The binder covered a mostly helical surface of a DUF4254 domain-containing protein from Nocardia. Two stretches of the target chain met there, presenting aromatic rings and small alanines bordered by polar and charged side chains.

Target sequence: MTTRALVRGDEVLPDWHELWAAVRGNRGLSTHPVTALASCLARTHRLALTGGSLVTRRRLRLICAIDAWGAEHIRAADRRVSIGAYIDQLAAAAVAADEAVRHEGATGDVLHKVFTEAARLAAGWTEIVETAAPRTYRAGPG

Starting design, a 92-residue minibinder: MSREEELEEKIKELGEEIQKIFDEILSKVKWSEFKSKEEKRKALKEVGPEMIYQLLRKISLLDDELKDKLNAEVIKRIFRKAEEKMRKILEE

Modelled complex:
Amino acid sequence: MTTRALVRGDEVLPDWHELWAAVRGNRGLSTHPVTALASCLARTHRLALTGGSLVTRRRLRLICAIDAWGAEHIRAADRRVSIGAYIDQLAAAAVAADEAVRHEGATGDVLHKVFTEAARLAAGWTEIVETAAPRTYRAGPG
Amino acid sequence: MSREEELEEKIKELGEEIQKIFDEILSKVKWSEFKSKEEKRKALKEVGPEMIYQLLRKISLLDDELKDKLNAEVIKRIFRKAEEKMRKILEE
């Protein structure tokens, strides 16, 4: 429900504001592991712009690391899609938006397209956060 | 006025500009005419992407020095008023 998403979060995942700042290189004070991995994904996408040959392998490792984190912390029934693959798309969108602005032909169509895609991804991420529940299990005896 | 004070003033002005845009987006919908909270929630989900689009576009077009000030905490602060308004819309 939208009201719950708008309340101070007990969510297991970072919200889209945190991820977007991180993929743009401005994580701030966040220490959330998914947010840190998202920053690394965005950096890998930026390295790809210069033709690095190891970037595909690095991307896949980061995607898997995010998914491994999700498997450990999110209930299985609430993991509908690879959150690593989703965040990879968000990181790619952020880098594409930065590139579009930097190459600034000021073409409204290109800027509109890249920011529309980024907004779609951010909105979809909000739904993922709203439905993800933390994994509930007893730690050992105690 | 110091450079740091100039940047903080620009962040405040940005927040006010973004808030006006959010208010315009939300005002295009006649929320009092909805019959249920579920219908309002669906309508809020439809305007959410436009609000996010406008925020991301405004931030991305700023000069680099101002962008460096827009970490996650600042962006959350800018968006908080809109989230409060959306919550109030649902509570009516």

The binder's second helix lay across the target's Trp16, Trp20 and Phe115, its fourth helix ran past the target's His17 and Glu18, and its third helix and the following loop reached the target's Asn26. All structures here were predictions, and every binding outcome was computed from their interfaces, not measured. Each variant was compared with the baseline, the best design up to that point.

The first variant, Tyr53→His with Leu70→Pro, was predicted to bind much more weakly. Tyr53, on the second helix, had hydrogen-bonded to the target's His112 and rested against Phe115, while the loop residue Leu70 had made a backbone hydrogen bond to the target's Asn26. The variant could not be placed reliably. Histidine has less reach than tyrosine and proline constrains the backbone, so either change could have contributed.

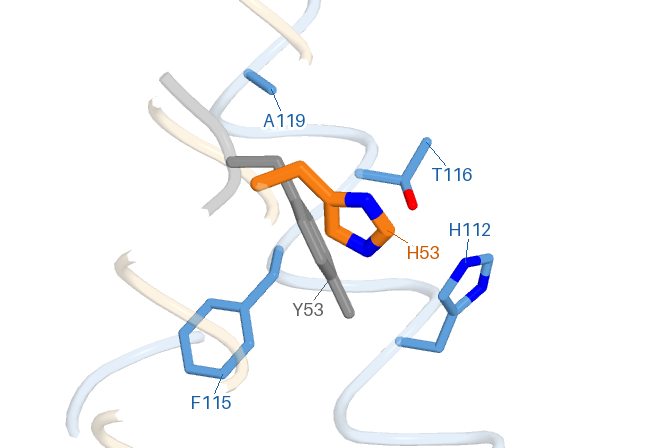
Tyr53→His beside the target's His112, Phe115, Thr116 and Ala119, with the old side chain gray, the new one orange and target residues blue. Throughout, dashed lines are the polar contacts of just the one model drawn; only those that persist from model to model count as bonds in the text.

Glu73→Met and Lys76→His, both on the fourth helix, gave much weaker predicted binding. Glu73 had only grazed the target's Gly28, Leu29 and Ser30, and Lys76 had lain against its His17. No dependable complex emerged. Losing a positive charge near the target's acidic Asp15 and Glu18 may have mattered, though the changes were not separated.

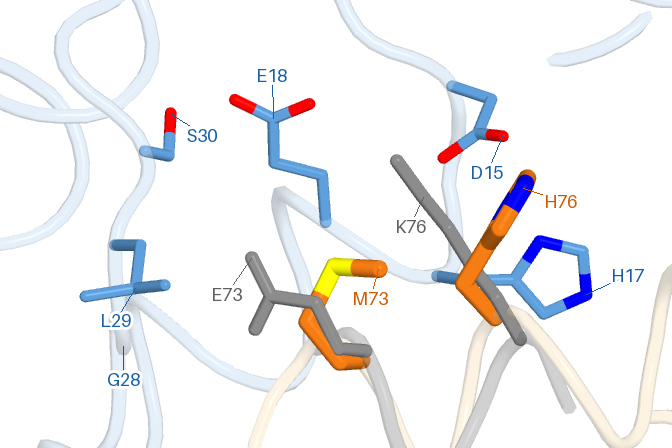
Lys76→His and Glu73→Met, overlaid on the baseline pose, near the target's Asp15, His17, Glu18 and Gly28 to Ser30.

With Leu70→His alone, the binder was predicted to bind more weakly. Its position became uncertain, leaving the backbone bond to the target's Asn26 unconfirmed. A polar ring may have suited this loop less well than an aliphatic side chain.

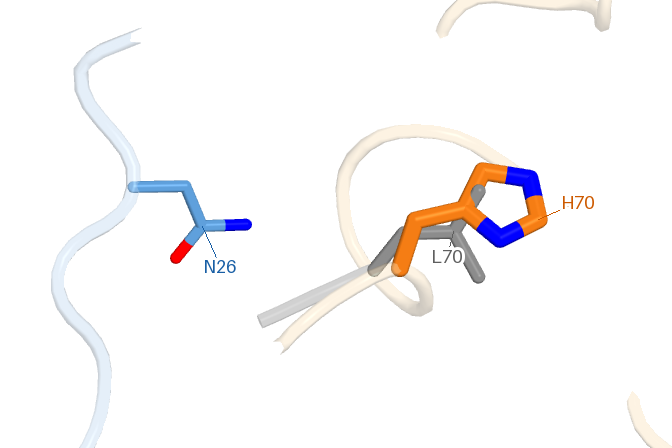
Leu70→His near the target's Asn26.

Ile59→Leu left predicted binding about the same. This second-helix isoleucine had just brushed the target's Arg24, and leucine kept no consistent contact, while the binder's Ile75 picked up the target's Ala21. Exchanging similar hydrophobic residues at a marginal contact apparently cost little, and the baseline kept Ile59.

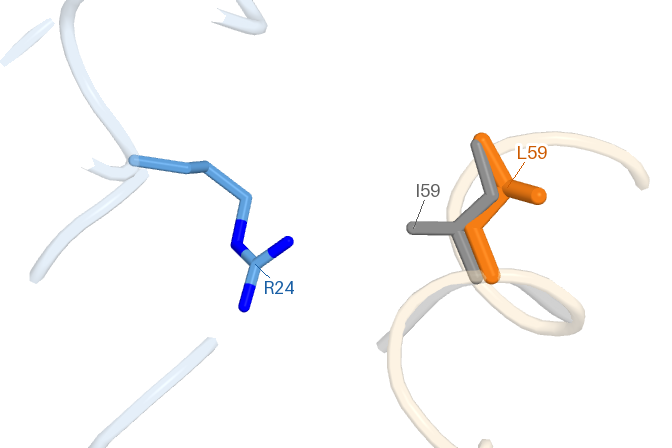
Ile59→Leu near the target's Arg24.

The variant carrying Lys67→Val, on the third helix, was predicted to bind far more weakly. Lys67 had made a backbone hydrogen bond to the target's Asn26 but also sat near the like-charged Arg24. Removing that repulsion might have been expected to help, yet no reliable pose remained. The contacts did not explain this, although valine's low helix propensity could have played a part.

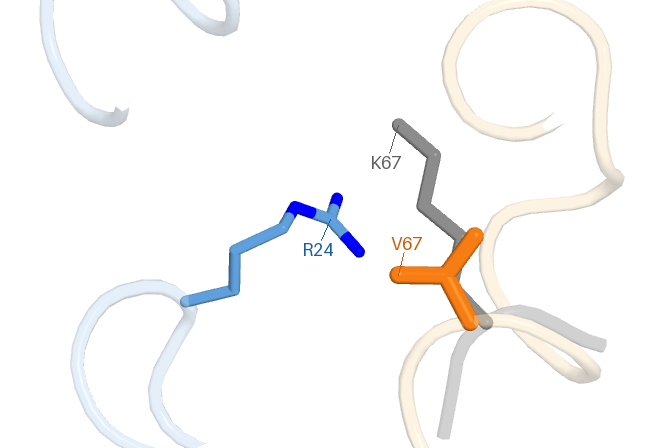
Lys67→Val, overlaid on the baseline pose, near the target's Arg24.

Predicted binding also weakened sharply with Leu56→Asp. Leu56 had projected from the second helix into a hydrophobic patch formed by the target's Trp16, Trp20, Phe115 and Ala118. The variant had no trustworthy placement, probably because a short carboxylate neither filled that space nor tolerated being shielded from water.

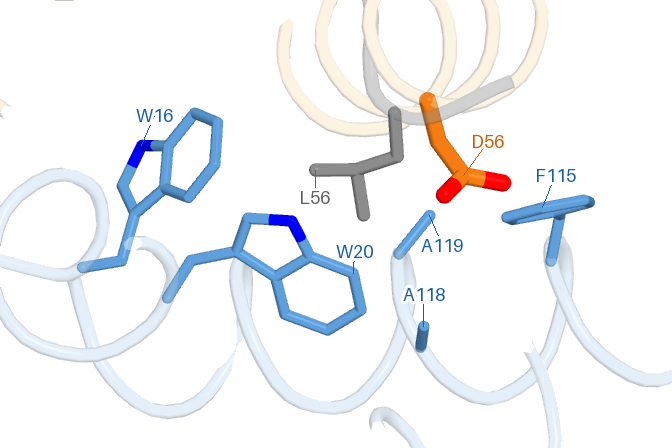
Leu56→Asp, overlaid on the baseline pose, among the target's Trp16, Trp20, Phe115, Ala118 and Ala119.

Arg57→Val together with Lys76→Arg was predicted to bind more tightly. On the second helix, valine preserved the contact with the target's Phe115. On the fourth, arginine stayed against the target's His17 and added salt bridges to Asp15 and Glu18, an arrangement suited to its broad guanidinium group. The binder's Tyr53 gained the target's Thr116, while its Pro49 lost Ala123. The salt bridges were a plausible cause, but neither change was tested alone. Both entered the baseline.

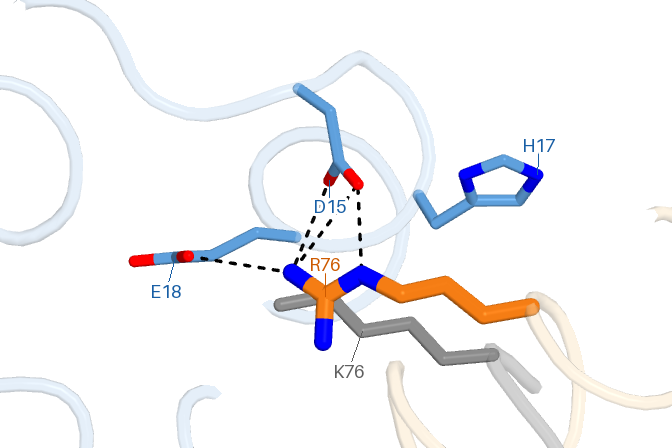
Lys76→Arg beside the target's Asp15, His17 and Glu18.

Pairing Ile52→Val with Arg76→Asp made predicted binding much weaker. Ile52, on the second helix, had nestled among the target's Trp16, Ala119, Ala122 and Ala123, and Arg76 had held the salt bridges. The resulting arrangement was too uncertain to read. Valine offered less hydrophobic surface and aspartate would have faced like charges, so both were suspect.

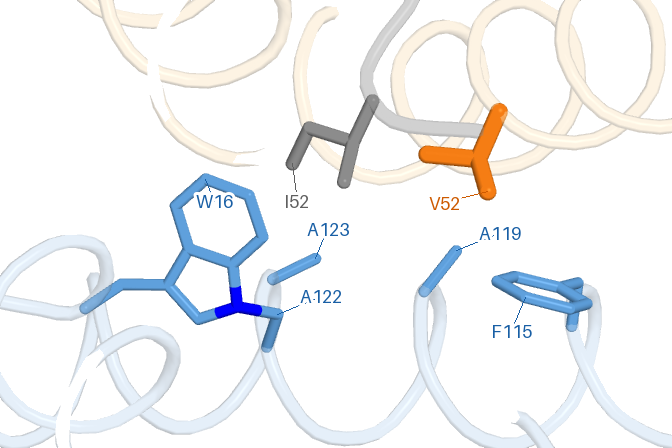
Ile52→Val among the target's Trp16, Phe115, Ala119, Ala122 and Ala123.

The Ser60→Ile and Ala72→Thr variant was predicted to bind more weakly. On the second helix, Ile60 kept serine's contact with the target's Phe115 and added Val101; on the fourth, Thr72 touched the target's His17 instead of Glu18. The binder's Pro49 regained Ala123, but its Leu56 lost Phe115 and its Asp68 lost a backbone bond to Asn26. The extra bulk may have shifted the binder away from more useful contacts.

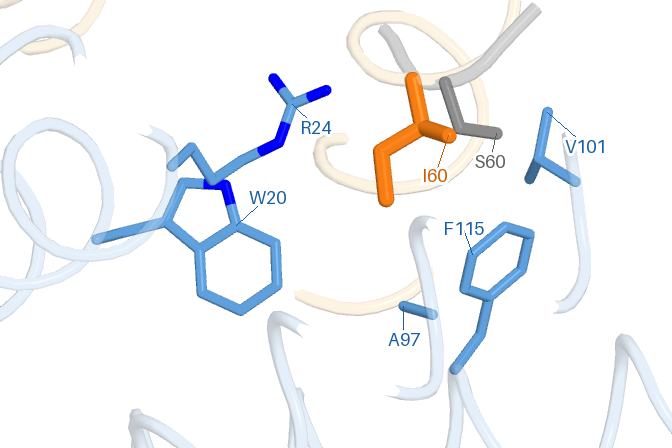
Ser60→Ile near the target's Trp20, Arg24, Ala97, Val101 and Phe115.

Leu70→Val produced tighter predicted binding. In this baseline, Leu70 only skimmed the target's Arg24 and Asn26, whereas Val70 restored the backbone hydrogen bond to Asn26. The binder's Pro49 recovered the target's Ala123, and contact with the target's Trp16 was gained by Ile75 and lost by Leu55. A compact, branched side chain may have set the loop's shape better than leucine, histidine or proline. Val70 was carried forward.

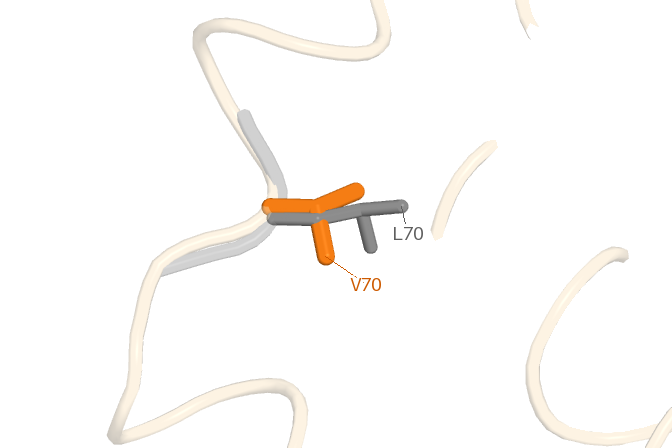
Leu70→Val, with no target residue close enough to be drawn.

Lys67→Glu combined with Asn71→Gln was predicted to bind much more weakly. By then Lys67 only lightly touched the target's Arg24 and Asn26, as the loop residue Asn71 did Ala21 and Asn26. Glutamate might have paired with Arg24, but no convincing complex formed. Such faint contacts did not account for the loss.

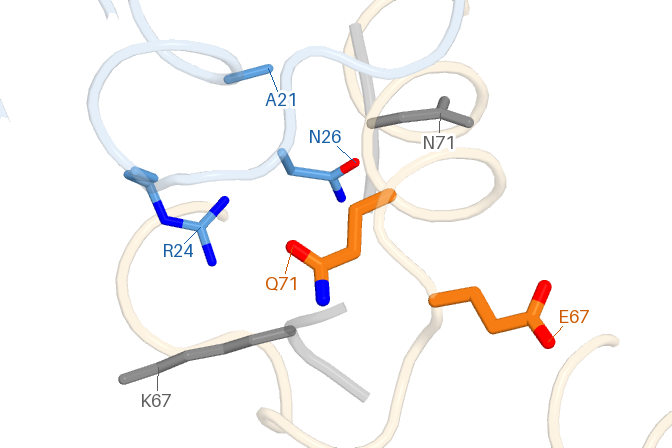
Asn71→Gln and Lys67→Glu, overlaid on the baseline pose, near the target's Ala21, Arg24 and Asn26.

For Ala72→Leu with Arg76→Leu, the prediction was far weaker binding. Ala72 had sat against the target's Glu18, with Arg76 bridging Asp15 and Glu18 a helical turn away. The binder's placement became unreliable. Leucines could supply no charge to this acidic patch, and the one at position 72 may also have crowded it.

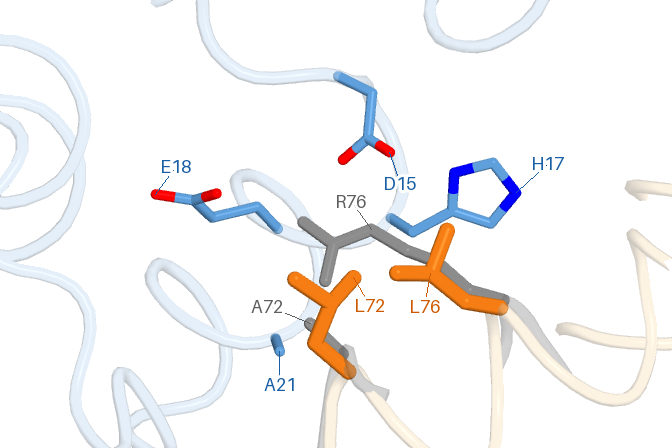
Ala72→Leu and Arg76→Leu, overlaid on the baseline pose, near the target's Asp15, His17, Glu18 and Ala21.

Leu56→Val and Ala72→Ser together were predicted to bind much more weakly, again without a well-defined pose. Valine would reach less deeply than leucine toward the target's Trp16, Trp20, Phe115 and Ala118, and serine put a hydroxyl where alanine had met the target's Glu18. This variant could not apportion the loss between them.

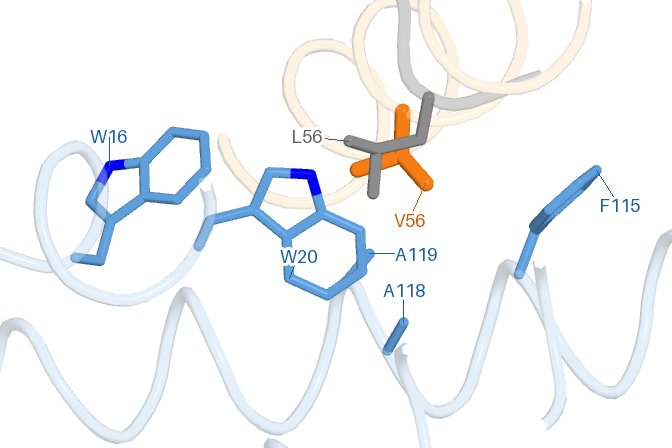
Leu56→Val among the target's Trp16, Trp20, Phe115, Ala118 and Ala119.

Leu55→Arg led to much weaker predicted binding. From the second helix, arginine lay against the target's Trp16, which leucine had scarcely reached. The binder's Leu56 gained Ala119, Ile75 traded Trp16 for Ala21, and Glu83 hydrogen-bonded to the target's His17. However, the binder's Tyr53 lost its hydrogen bond to His112, and Pro49 lost Ala123. The long, charged side chain seemed to have reseated the binder unfavorably.

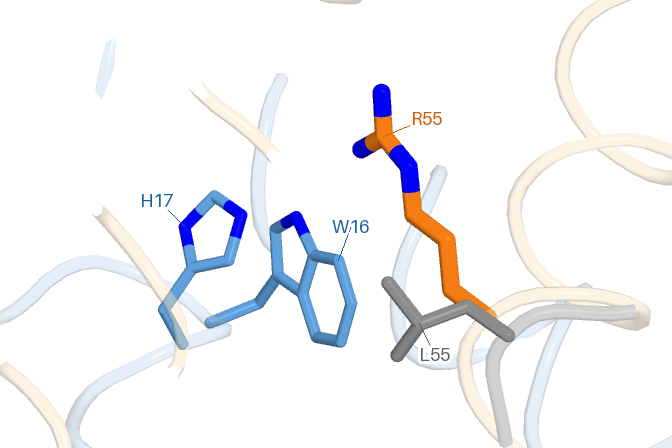
Leu55→Arg beside the target's Trp16 and His17.

On its own, Leu56→Val was predicted to bind far more weakly. Valine retained the target's Trp20 and Phe115 but lost Trp16 and Ala118, and a new contact between the binder's Leu55 and Trp16 did not compensate. This change was therefore sufficient for a large loss without Ala72→Ser. Taken with the aspartate result, it suggested that the patch needed leucine's reach as well as its hydrophobicity.

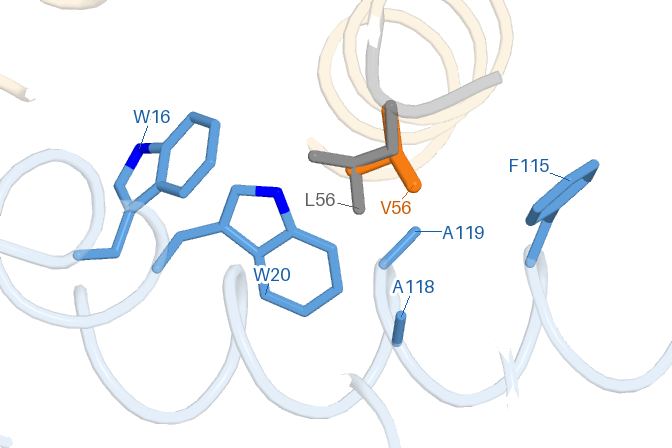
Leu56→Val as a single change, facing the target's Trp16, Trp20, Phe115, Ala118 and Ala119.

A variant with Leu55→Ile and Ile59→Asp had much weaker predicted binding. The original residues had only glancing contacts, with the target's Trp16 and Arg24 respectively, and the new pose was unresolved. Aspartate offered a possible partner for Arg24, but either change may have disturbed the second helix; the contacts left the cause open.

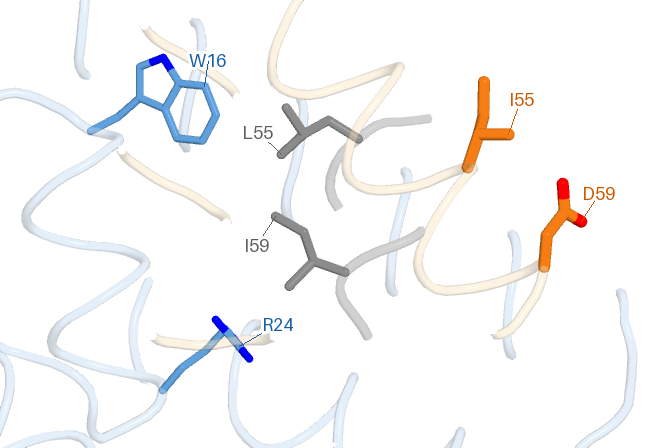
Leu55→Ile and Ile59→Asp, overlaid on the baseline pose, near the target's Trp16 and Arg24.

With Ile75→Ser, on the fourth helix, the binder was predicted to bind more tightly. Isoleucine had leaned on the target's Trp16 and His17; serine gave up Trp16 but stayed against His17 and hydrogen-bonded to it. The binder's Leu55 regained Trp16, its Ala72 reached His17, and its Val70 added a backbone bond to the target's Arg24. A small hydroxyl side chain probably suited the imidazole and let neighboring residues settle closer. Ser75 joined the baseline.

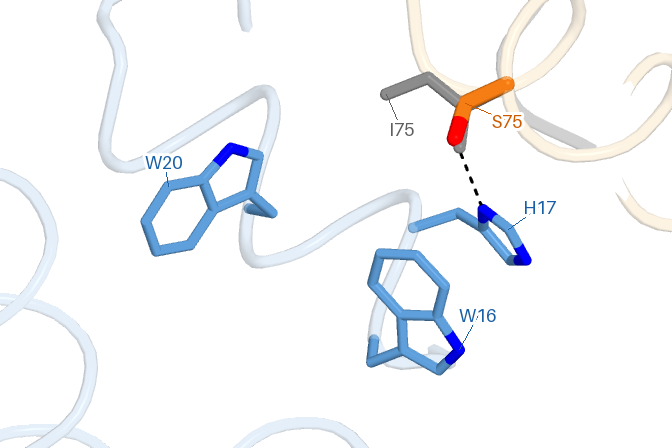
Ile75→Ser beside the target's Trp16, His17 and Trp20.

Ser75→Val was predicted to bind much more weakly. Valine still touched the target's His17 but could not hydrogen-bond to it. The binder's Ile59 also lost its contact with Arg24, and Val70 its backbone bond to Asn26. The result supported the inference that a small polar residue fitted here better than either branched hydrophobic one.

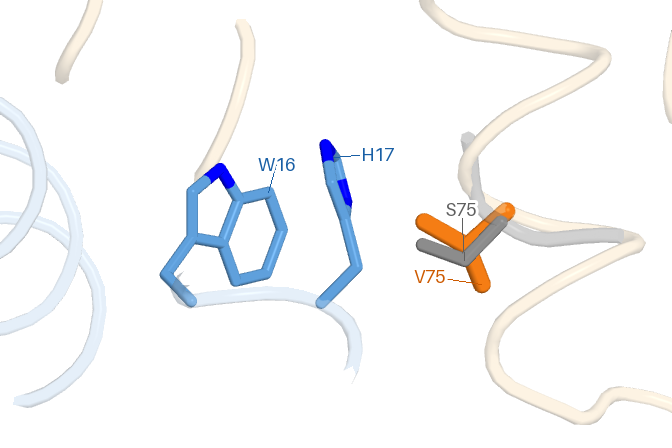
Ser75→Val beside the target's Trp16 and His17.

Val57→Ile made no clear difference to predicted binding. Both side chains rested against the target's Phe115, although the binder's Ile59 lost touch with Arg24. The extra carbon apparently found nothing useful to add, and Val57 stayed.

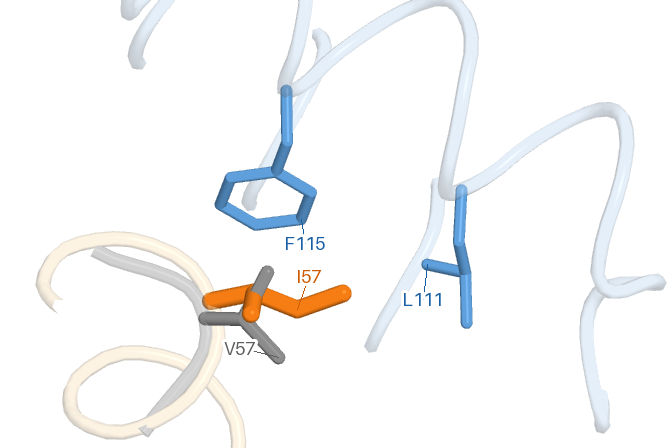
Val57→Ile near the target's Leu111 and Phe115.

The best design overall carried Arg57→Val, Leu70→Val, Ile75→Ser and Lys76→Arg. It was predicted to bind much more tightly than the starting design, with a confidently modelled interface.

Final design: MSREEELEEKIKELGEEIQKIFDEILSKVKWSEFKSKEEKRKALKEVGPEMIYQLLVKISLLDDELKDKVNAEVSRRIFRKAEEKMRKILEE

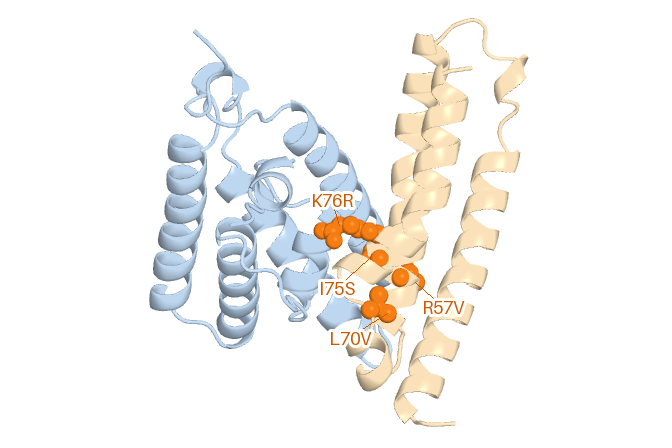
The whole final complex, with the target pale blue, the binder pale orange and side chains differing from the start as orange spheres.

The predictions favored a hydrophobic second helix against this target. Its best-supported anchor was the binder's Leu56, filling the space by the target's Trp20, Phe115 and Ala118. Beside it, the binder's Ile52 covered the target's Trp16 and nearby alanines, and its Tyr53 bonded to His112, although those two were only changed in pairs. Valine or isoleucine served equally at binder position 57.

Along the fourth helix, the predictions favored polar partners: a small hydrogen-bonding serine at 75 for the target's His17 and, on evidence from paired changes, arginine at 76 for its Asp15 and Glu18. The binder's small Ala72 and aromatic Phe79 flanked these. In the loop, valine at 70 was preferred, its backbone bonding to the target's Arg24 and Asn26.

The predictions argued against shortening or charging binder position 56, against arginine at 55, valine at 67 or 75 and histidine at 70, and, less directly, against removing the positive charge at 76 or adding bulk at 60 and 72.